The target is the KH-like domain of the GTPase Der from Marinobacter nauticus.

Target sequence: SKWPTNRLTAILQDAVAQHQPPMVHGRRIKLRYAHQGGSNPPVVVVHGNQVDSLPGAYKRYLENTFRKVLKVVGAPIRFEFKSGE

Starting nanobody, numbered sequentially along the chain: QVQLVESGGGLVQPGGSLRLSCAASGFTISDNMMSWVRQAPGEGFEWVSSIFIAGATLDGDSAKGRFTTSRDDAKNTLYLQMSNLQPEDTGVYYCATSKYRFDKPIAESWGQGTQVTVSS

Predicted complex (target, then binder):
């Protein structure tokens, strides 16, 4: 369970293109990149602006997309969403 | 080497159907957004449809209701099922890797194309 940053970021960008995050306070939430933050269990870390404001349903959409593409449905995987940079 | 090879084109009468295939080598097709693009004689390129990494499709106006894009991950192959073909669908059909930019899919790596001719 070792996923390169460019692969995780491609999955993120594809998910956003399919279904864009909402605007919050007149600004579009931008999701910039994703990387693996740990293993056992693996952690996918998503970086962007205003990610604390993402609706839970959108976070679940992203998580389900990663689980589907990485073929880890039913396996433990954690997600972290970090604002800034 | 990354390679995309389209096949399945041919001559068909109006109202007919064709299934195009695109065999990919040198990369995993399901790690990329994939697109079909076409070029009619003397015209520019027209985006036909795309399939996202997670499997959902996005269709251009010309494809909506008539063409279905799919992929077989085990065979590393992209498909375009075309139905109710009309003379306006005549052209060279290309398979491409793509990225979503400027609110539309933009093709990056292309195959050599397969000719589709719709004529009575």
């Amino acid at each position: 369970s070792k996923w390169p940053t460019n692969r995780l970021t491609a999955i993120l960008q594809d998910a956003v293109a399919q279904h864009q995050p909402p605007m919050v306070h007149g600004r579009r939430i931008k999701l910039r990149y994703a990387h693996q933050g740990g293993s056992n269990p693996p952690v996918v870390v998503v970086h962007g602006n205003q990610v604390d404001s993402l609706p839970g349903a959108y976070k679940r959409y992203l998580e389900n997309t990663f689980r589907k593409v990485l073929k880890v449905v039913g396996a433990p995987i954690r997600f972290e969403f970090k604002s800034g940079e | 080497q990354v390679q995309l090879v389209e096949s399945g084109g041919g001559l068909v009468q109006p109202g007919g159907s064709l299934r195009l295939s695109c065999a990919a080598s040198g990369f995993t097709i399901s790690d990329n957004m994939m697109s079909w693009v076409r070029q009619a004689p003397g015209e520019g390129f027209e985006w036909v449809s795309s399939i996202f990494i997670a499997g959902a499709t996005l269709d251009g106006d010309s494809a909506k209701g008539r063409f279905t894009t799919s992929r077989d991950d085990a065979k590393n192959t992209l498909y375009l099922q075309m139905s109710n073909l009309q003379p306006e669908d005549t052209g060279v059909y290309y398979c491409a890797t793509s990225k979503y930019r400027f609110d539309k899919p933009i093709a990056e790596s292309w195959g050599q194309g397969t000719q589709v001719t719709v004529s009575s």

Every structure and every effect on binding described here comes from computation, not from experiment.

## Variant 1: F52L+P105F

F52 sits in the nanobody's CDR2 and P105 in CDR3. The starting design has no reliable modelled pose, so neither has contacts to describe. Is predicted binding gained or reduced with F52L+P105F?

Result: Gained, by a large margin. The nanobody now settles against a target helix, with L52 resting on the target's D14 and Q18, and F105 on its A17. Leucine may fit where a rigid ring does not, and phenylalanine offers more nonpolar surface than proline, but their contributions cannot be separated. Both carry forward in the new incumbent, the best design so far.

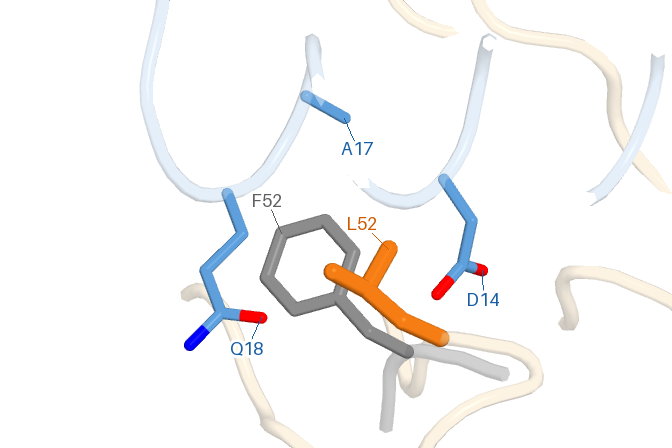
F52L beside target residues D14, A17 and Q18, with the old side chain in gray, the new one in orange and the target's residues in blue. Throughout, dashed lines are the polar contacts of just the one model drawn; a bond that most other predictions lack is treated as absent in the text.

## Variant 2: Y100V+D103S

In CDR3, Y100 lies against the target's V16 and A17 and hydrogen-bonds to its Q20, which D103 only grazes. Does Y100V+D103S weaken predicted binding?

Result: Yes, it does, sharply. V100 merely brushes the target's Q13 and A17, and S103 makes no lasting contact. The nanobody's M33 and F105 lose their packing too. Valine probably lacks the reach to replace tyrosine, though D103S may share the blame.

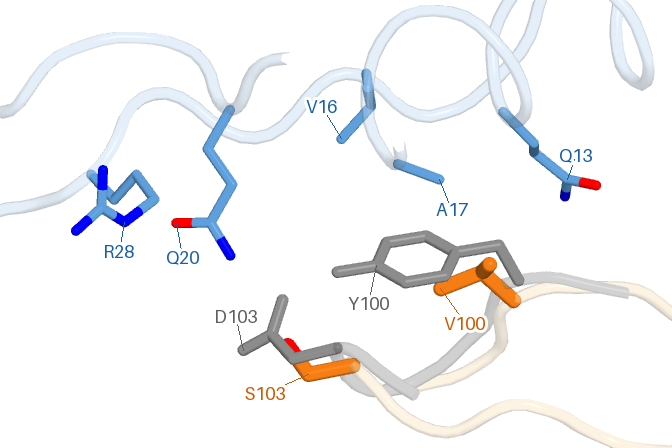
Y100V+D103S with target residues Q13, V16, A17, Q20 and R28.

## Variant 3: A54M+Y100W

A54, in CDR2, makes backbone hydrogen bonds to the target's D14 and K68, while Y100 touches target residues V16, A17 and Q20. Does A54M+Y100W weaken or strengthen predicted binding to the target?

Result: Weakens, greatly. The model no longer places the nanobody with confidence. Both substitutions add bulk at the interface, and either or both could be responsible.

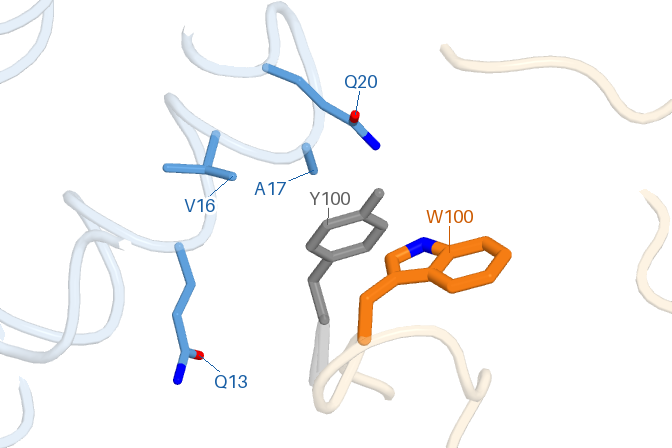
Y100W laid onto the earlier design's pose, with target residues Q13, V16, A17 and Q20.

## Variant 4: M33S+D103G

M33, in CDR1, presses on the target's Q13 and D14, and D103 skims its Q20. Is binding expected to be gained or reduced with M33S+D103G?

Result: Gained. S33 hydrogen-bonds to the target's D14, and G103 has no consistent partner. The nanobody's L58 picks up the target's Q18 and Y100 picks up Q13, although A54 gives up its backbone bond to D14. A small hydroxyl plausibly suits the acidic D14 better than methionine does, and glycine may relax CDR3. The pair joins the incumbent, with the credit undivided.

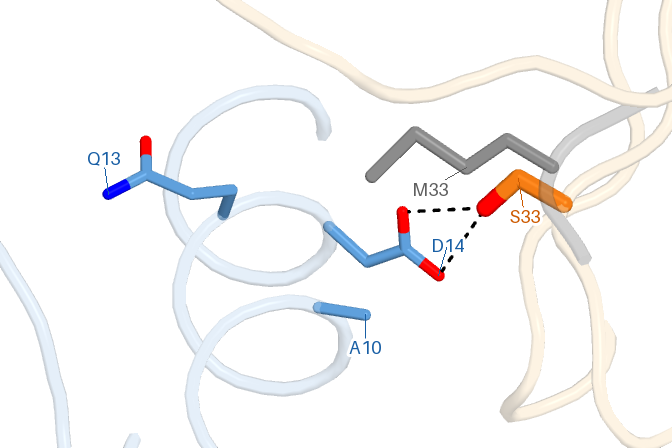
M33S with target residues A10, Q13 and D14.

## Variant 5: Y100W

Y100 now spans the target's Q13, V16 and A17. In the model, does Y100W alone weaken binding?

Result: Yes, it does. W100 keeps the target's Q13 and A17 but misses V16, and the nanobody's A56 comes away from the target's Q18. The larger double ring seems to sit differently on the helix, perhaps nudging CDR2 out of place. Tyrosine stays.

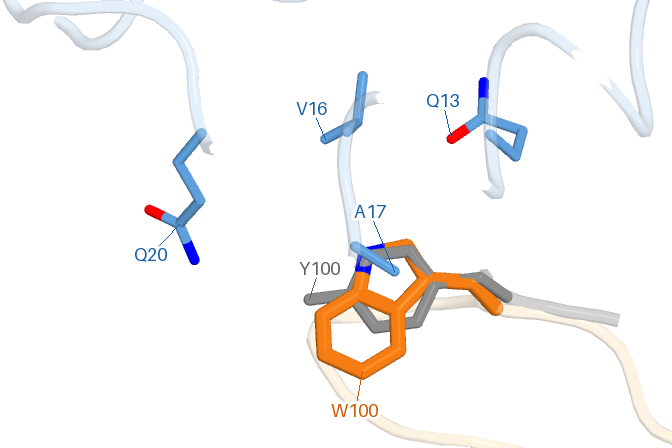
Y100W with target residues Q13, V16, A17 and Q20.

## Variant 6: Y100F+R101I

Beside Y100 and its three target partners, Q13, V16 and A17, the nanobody's R101 lightly touches the target's T9 and Q13. Does Y100F+R101I weaken or strengthen computed binding?

Result: Weakens, by a lot. F100 holds the target's V16 and A17 but loses Q13, which I101 only brushes. In CDR2, A54 loses its backbone bond to the target's K68 and A56 its contact with Q18. The tyrosine hydroxyl may help position the ring, or an exposed site may favor arginine over a greasy isoleucine.

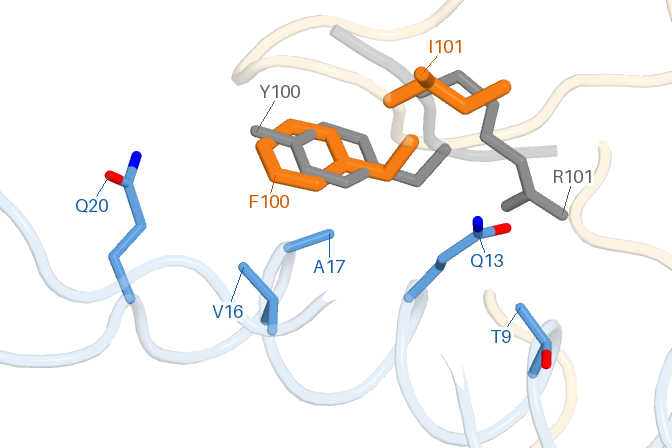
Y100F+R101I with target residues T9, Q13, V16, A17 and Q20.

## Variant 7: I53P+R101S

I53, in CDR2, nestles against the target's A10, D14 and V69 and makes a backbone hydrogen bond to D14. R101 grazes the target's T9 and Q13. Is modelled binding gained or reduced with I53P+R101S?

Result: Reduced, severely, leaving no dependable pose. Proline has no backbone NH to donate to a carboxylate and cannot reproduce isoleucine's shape. That makes I53P the likelier cause, though R101S is not cleared.

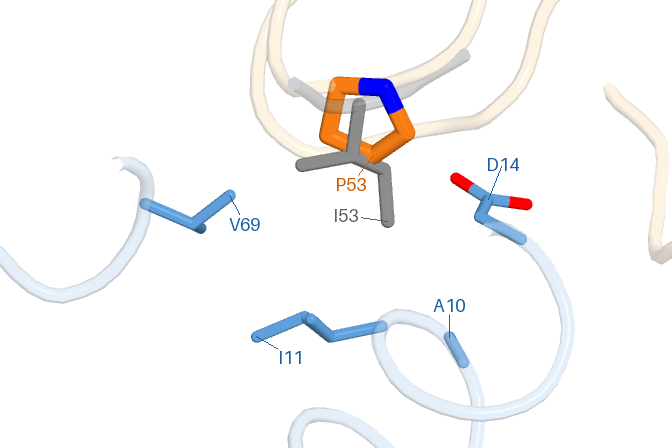
I53P laid onto the earlier design's pose, with target residues A10, I11, D14 and V69.

## Variant 8: A54M

A54 meets the target through a backbone hydrogen bond to K68. Is A54M alone predicted to weaken binding?

Result: No, it strengthens it. M54 keeps that bond and adds packing against the target's D14, Q18 and T65. Next door, L52 gains the target's A17 and I53 gains I11, while L58 lets go of Q18. The long, flexible side chain appears to fill space between two helical stretches that alanine leaves empty.

This variant becomes the incumbent. The same substitution is part of variant 3, so that setback probably owes more to Y100W, or to the earlier background, than to methionine itself.

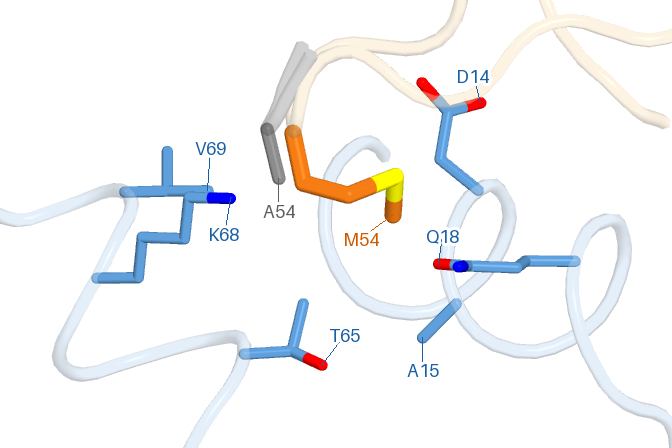
A54M with target residues D14, A15, Q18, T65, K68 and V69.

## Variant 9: L58I+Y100P

L58, in CDR2, rests on the target's A17, and Y100 covers its Q13, V16 and A17. Does L58I+Y100P weaken or strengthen predicted binding?

Result: Weakens, substantially. I58 still meets the target's A17, while P100 touches Q13, D14 and A17 but not V16. So modest a shift in contacts does not fully explain the drop. Losing the aromatic ring and constraining the CDR3 backbone are plausible costs, and L58I may add its own.

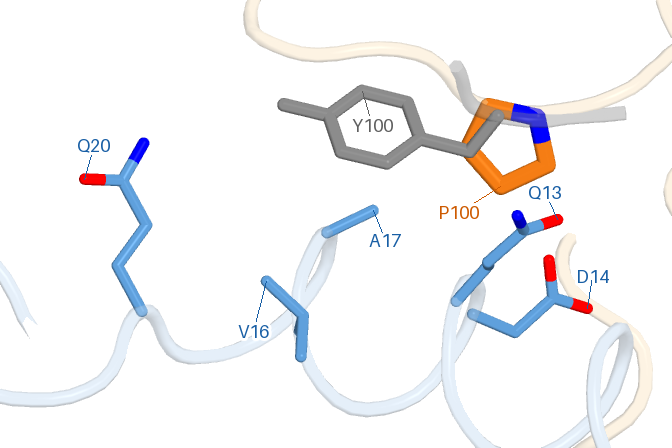
Y100P with target residues Q13, D14, V16, A17 and Q20.

## Variant 10: L52Y+Y100S

L52 sits on the target's D14, A17 and Q18, sharing A17 with Y100, which also reaches Q13 and V16. Is computed binding gained or reduced with L52Y+Y100S?

Result: Reduced, heavily, and the nanobody's placement becomes uncertain. Tyrosine may crowd the space that leucine fits, while serine removes most of the packing surface at position 100. Either could be enough.

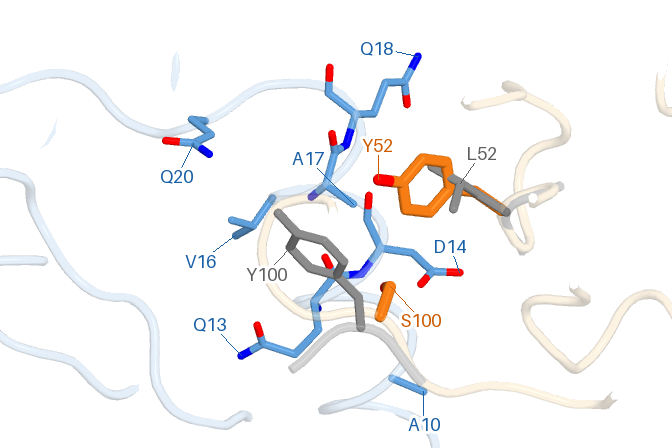
L52Y+Y100S laid onto the earlier design's pose, with target residues A10, Q13, D14, V16, A17, Q18 and Q20.

## Variant 11: D31W

D31, in CDR1, forms a salt bridge with the target's R7. Is D31W expected to weaken binding?

Result: No, binding looks about the same. W31 lies against R7 instead. Arginine can pair with a carboxylate or pack against an aromatic face, and here one interaction may stand in for the other. Alternatively, this contact may simply matter little. The incumbent keeps D31.

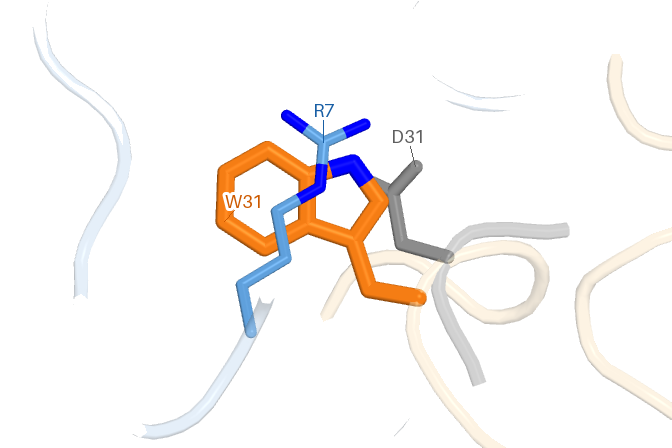
D31W with target residue R7.

## Variant 12: M54Y+F105L

M54 contacts the target's D14, Q18 and T65 and bonds to K68 through its backbone. F105 by now only skims the target's A17. Does M54Y+F105L weaken or strengthen binding in the model?

Result: Weakens, drastically, with no trustworthy pose remaining. A rigid tyrosine may be unable to follow methionine's path between the helices. F105L could also matter, since a residue with little target contact can still support its own loop.

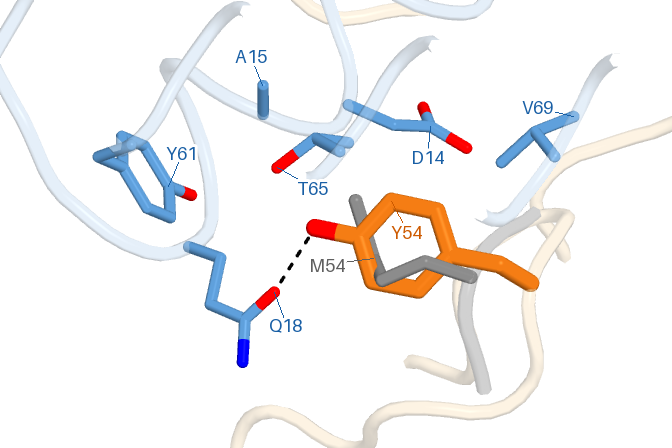
M54Y with target residues D14, A15, Q18, Y61, T65 and V69.

## Variant 13: L52F+I53Y

L52 covers the target's D14, A17 and Q18. I53 fits against its A10, I11, D14 and V69, with a backbone bond to D14. Is predicted binding gained or reduced with L52F+I53Y?

Result: Reduced, by a wide margin. The model cannot settle on a binding mode. Two adjacent rings probably overfill a surface that suits smaller aliphatic side chains, although neither is tested alone here.

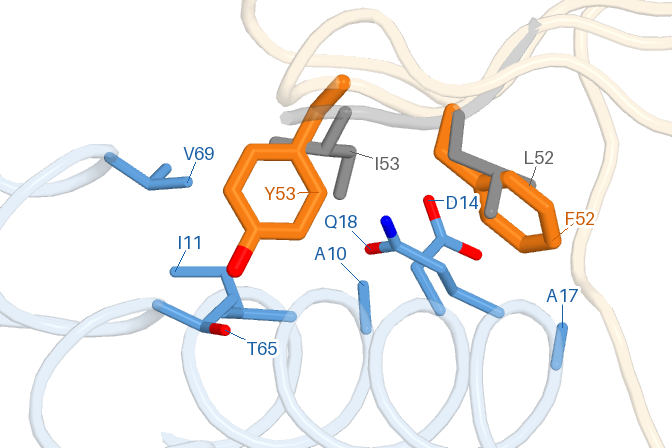
L52F+I53Y laid onto the earlier design's pose, with target residues A10, I11, D14, A17, Q18, T65 and V69.

## Variant 14: M54F+K104R

M54 engages the target's D14, Q18, T65 and K68, whereas K104, in CDR3, has no regular contact with the target. Does M54F+K104R weaken modelled binding?

Result: Yes, it does, greatly, and confidence in the pose is lost. K104R keeps the charge at a position that makes no steady contact, so suspicion falls mainly on M54F. Together with variant 12, this suggests that the site accepts a flexible chain more readily than a ring.

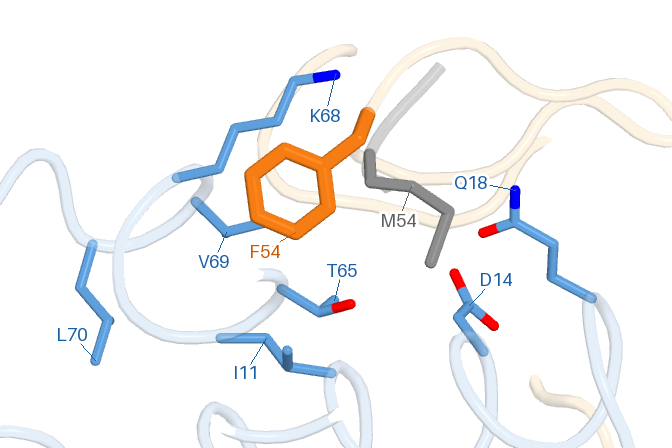
M54F laid onto the earlier design's pose, with target residues I11, D14, Q18, T65, K68, V69 and L70.

## Variant 15: L52V

L52 reaches three target residues: D14, A17 and Q18. Does L52V weaken or strengthen predicted binding to the target?

Result: Weakens, sharply. V52 retains only the target's D14. The nanobody's M54 shifts its packing off D14 and onto K68, and L58 loses A17. Valine is one carbon shorter and branches closer to the backbone, so it likely cannot span the same patch. Being hydrophobic is apparently not enough here.

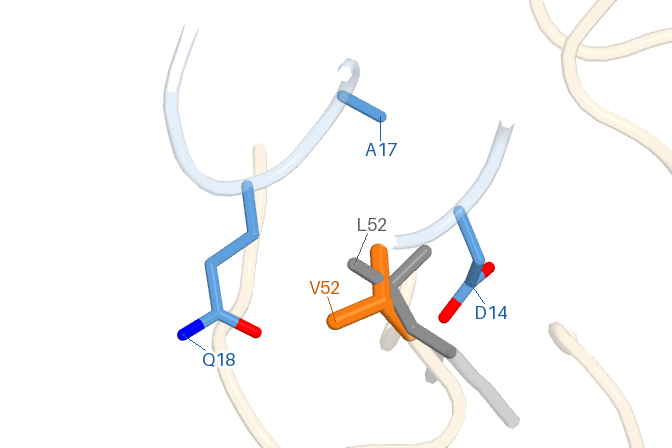
L52V with target residues D14, A17 and Q18.

## Variant 16: L52F+R101I

L52 lies across the target's D14, A17 and Q18, and R101 just reaches its Q13. Is binding expected to be gained or reduced with L52F+R101I?

Result: Reduced, severely, with no reliable placement. Phenylalanine at 52 also accompanies an uncertain pose in the starting design and in variant 13, which points to a poor fit for the ring. But R101I appears in variant 6 as well, so it remains a suspect.

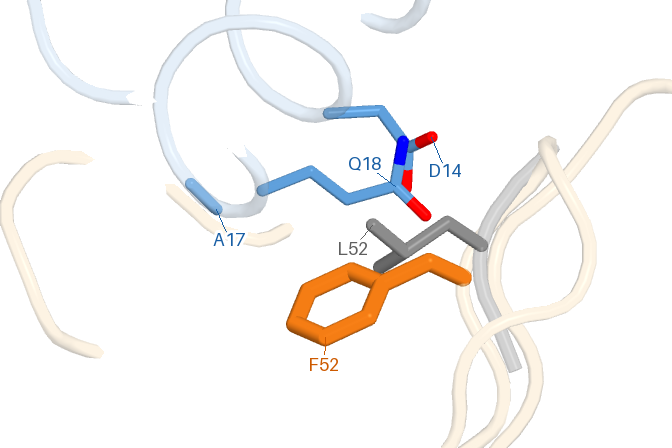
L52F with target residues D14, A17 and Q18.

## Variant 17: L52Q+R101N

The same two residues change: L52, on the target's D14, A17 and Q18, and R101, at the edge of its Q13. Does L52Q+R101N weaken computed binding?

Result: Yes, it does, by a large margin, and the pose is again unresolved. Glutamine is close to leucine in size, but its polar amide is probably a poor match for the methyl group of the target's A17. The effect of R101N cannot be separated out.

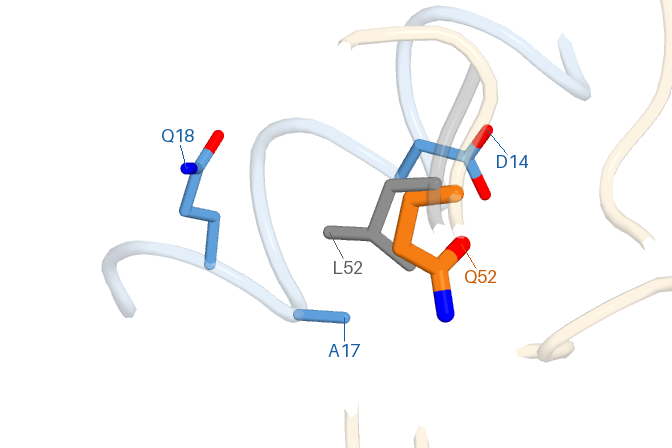
L52Q with target residues D14, A17 and Q18.

## The resulting design

The best design overall is variant 8, which carries M33S+F52L+A54M+D103G+P105F. It has a confidently modelled interface and is predicted to bind far better than the starting nanobody.

Final sequence: QVQLVESGGGLVQPGGSLRLSCAASGFTISDNSMSWVRQAPGEGFEWVSSILIMGATLDGDSAKGRFTTSRDDAKNTLYLQMSNLQPEDTGVYYCATSKYRFGKFIAESWGQGTQVTVSS

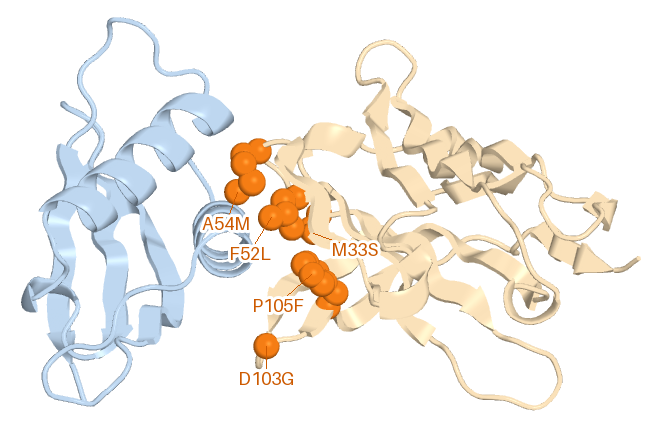
The whole final complex, with the target in pale blue, the nanobody in pale orange and the side chains that differ from the start as orange spheres.

## What this target wants from a binder

The predictions favor a binder that covers the target's helical face from A10 to Q18 and reaches across to T65, K68 and V69. CDR2 does most of this with aliphatic or flexible side chains: leucine at 52 over D14, A17 and Q18, isoleucine at 53 against A10, I11, D14 and V69, and methionine at 54 on D14, Q18 and T65. The backbone at 53 and 54 hydrogen-bonds to the target's D14 and K68, and the nanobody's A56 and L58 extend the packing over Q18 and A17.

In CDR3, the predictions favor tyrosine at 100, lying across the target's Q13, V16 and A17. Every variant that replaces it fares worse, though only tryptophan is tested alone. Position 31 is more forgiving, with aspartate and tryptophan doing about equally well against the target's R7. S33, G103 and F105 arrive in favorable pairs, so their individual value is uncertain.

The predictions argue most directly against shortening L52 to valine or enlarging Y100 to tryptophan. On the evidence of paired substitutions, they also disfavor aromatic rings at 52, 53 or 54, glutamine at 52, proline at 53 or 100, and replacing R101. Extra size appears to help where there is room to fill and the side chain can bend to fit, as methionine does at 54.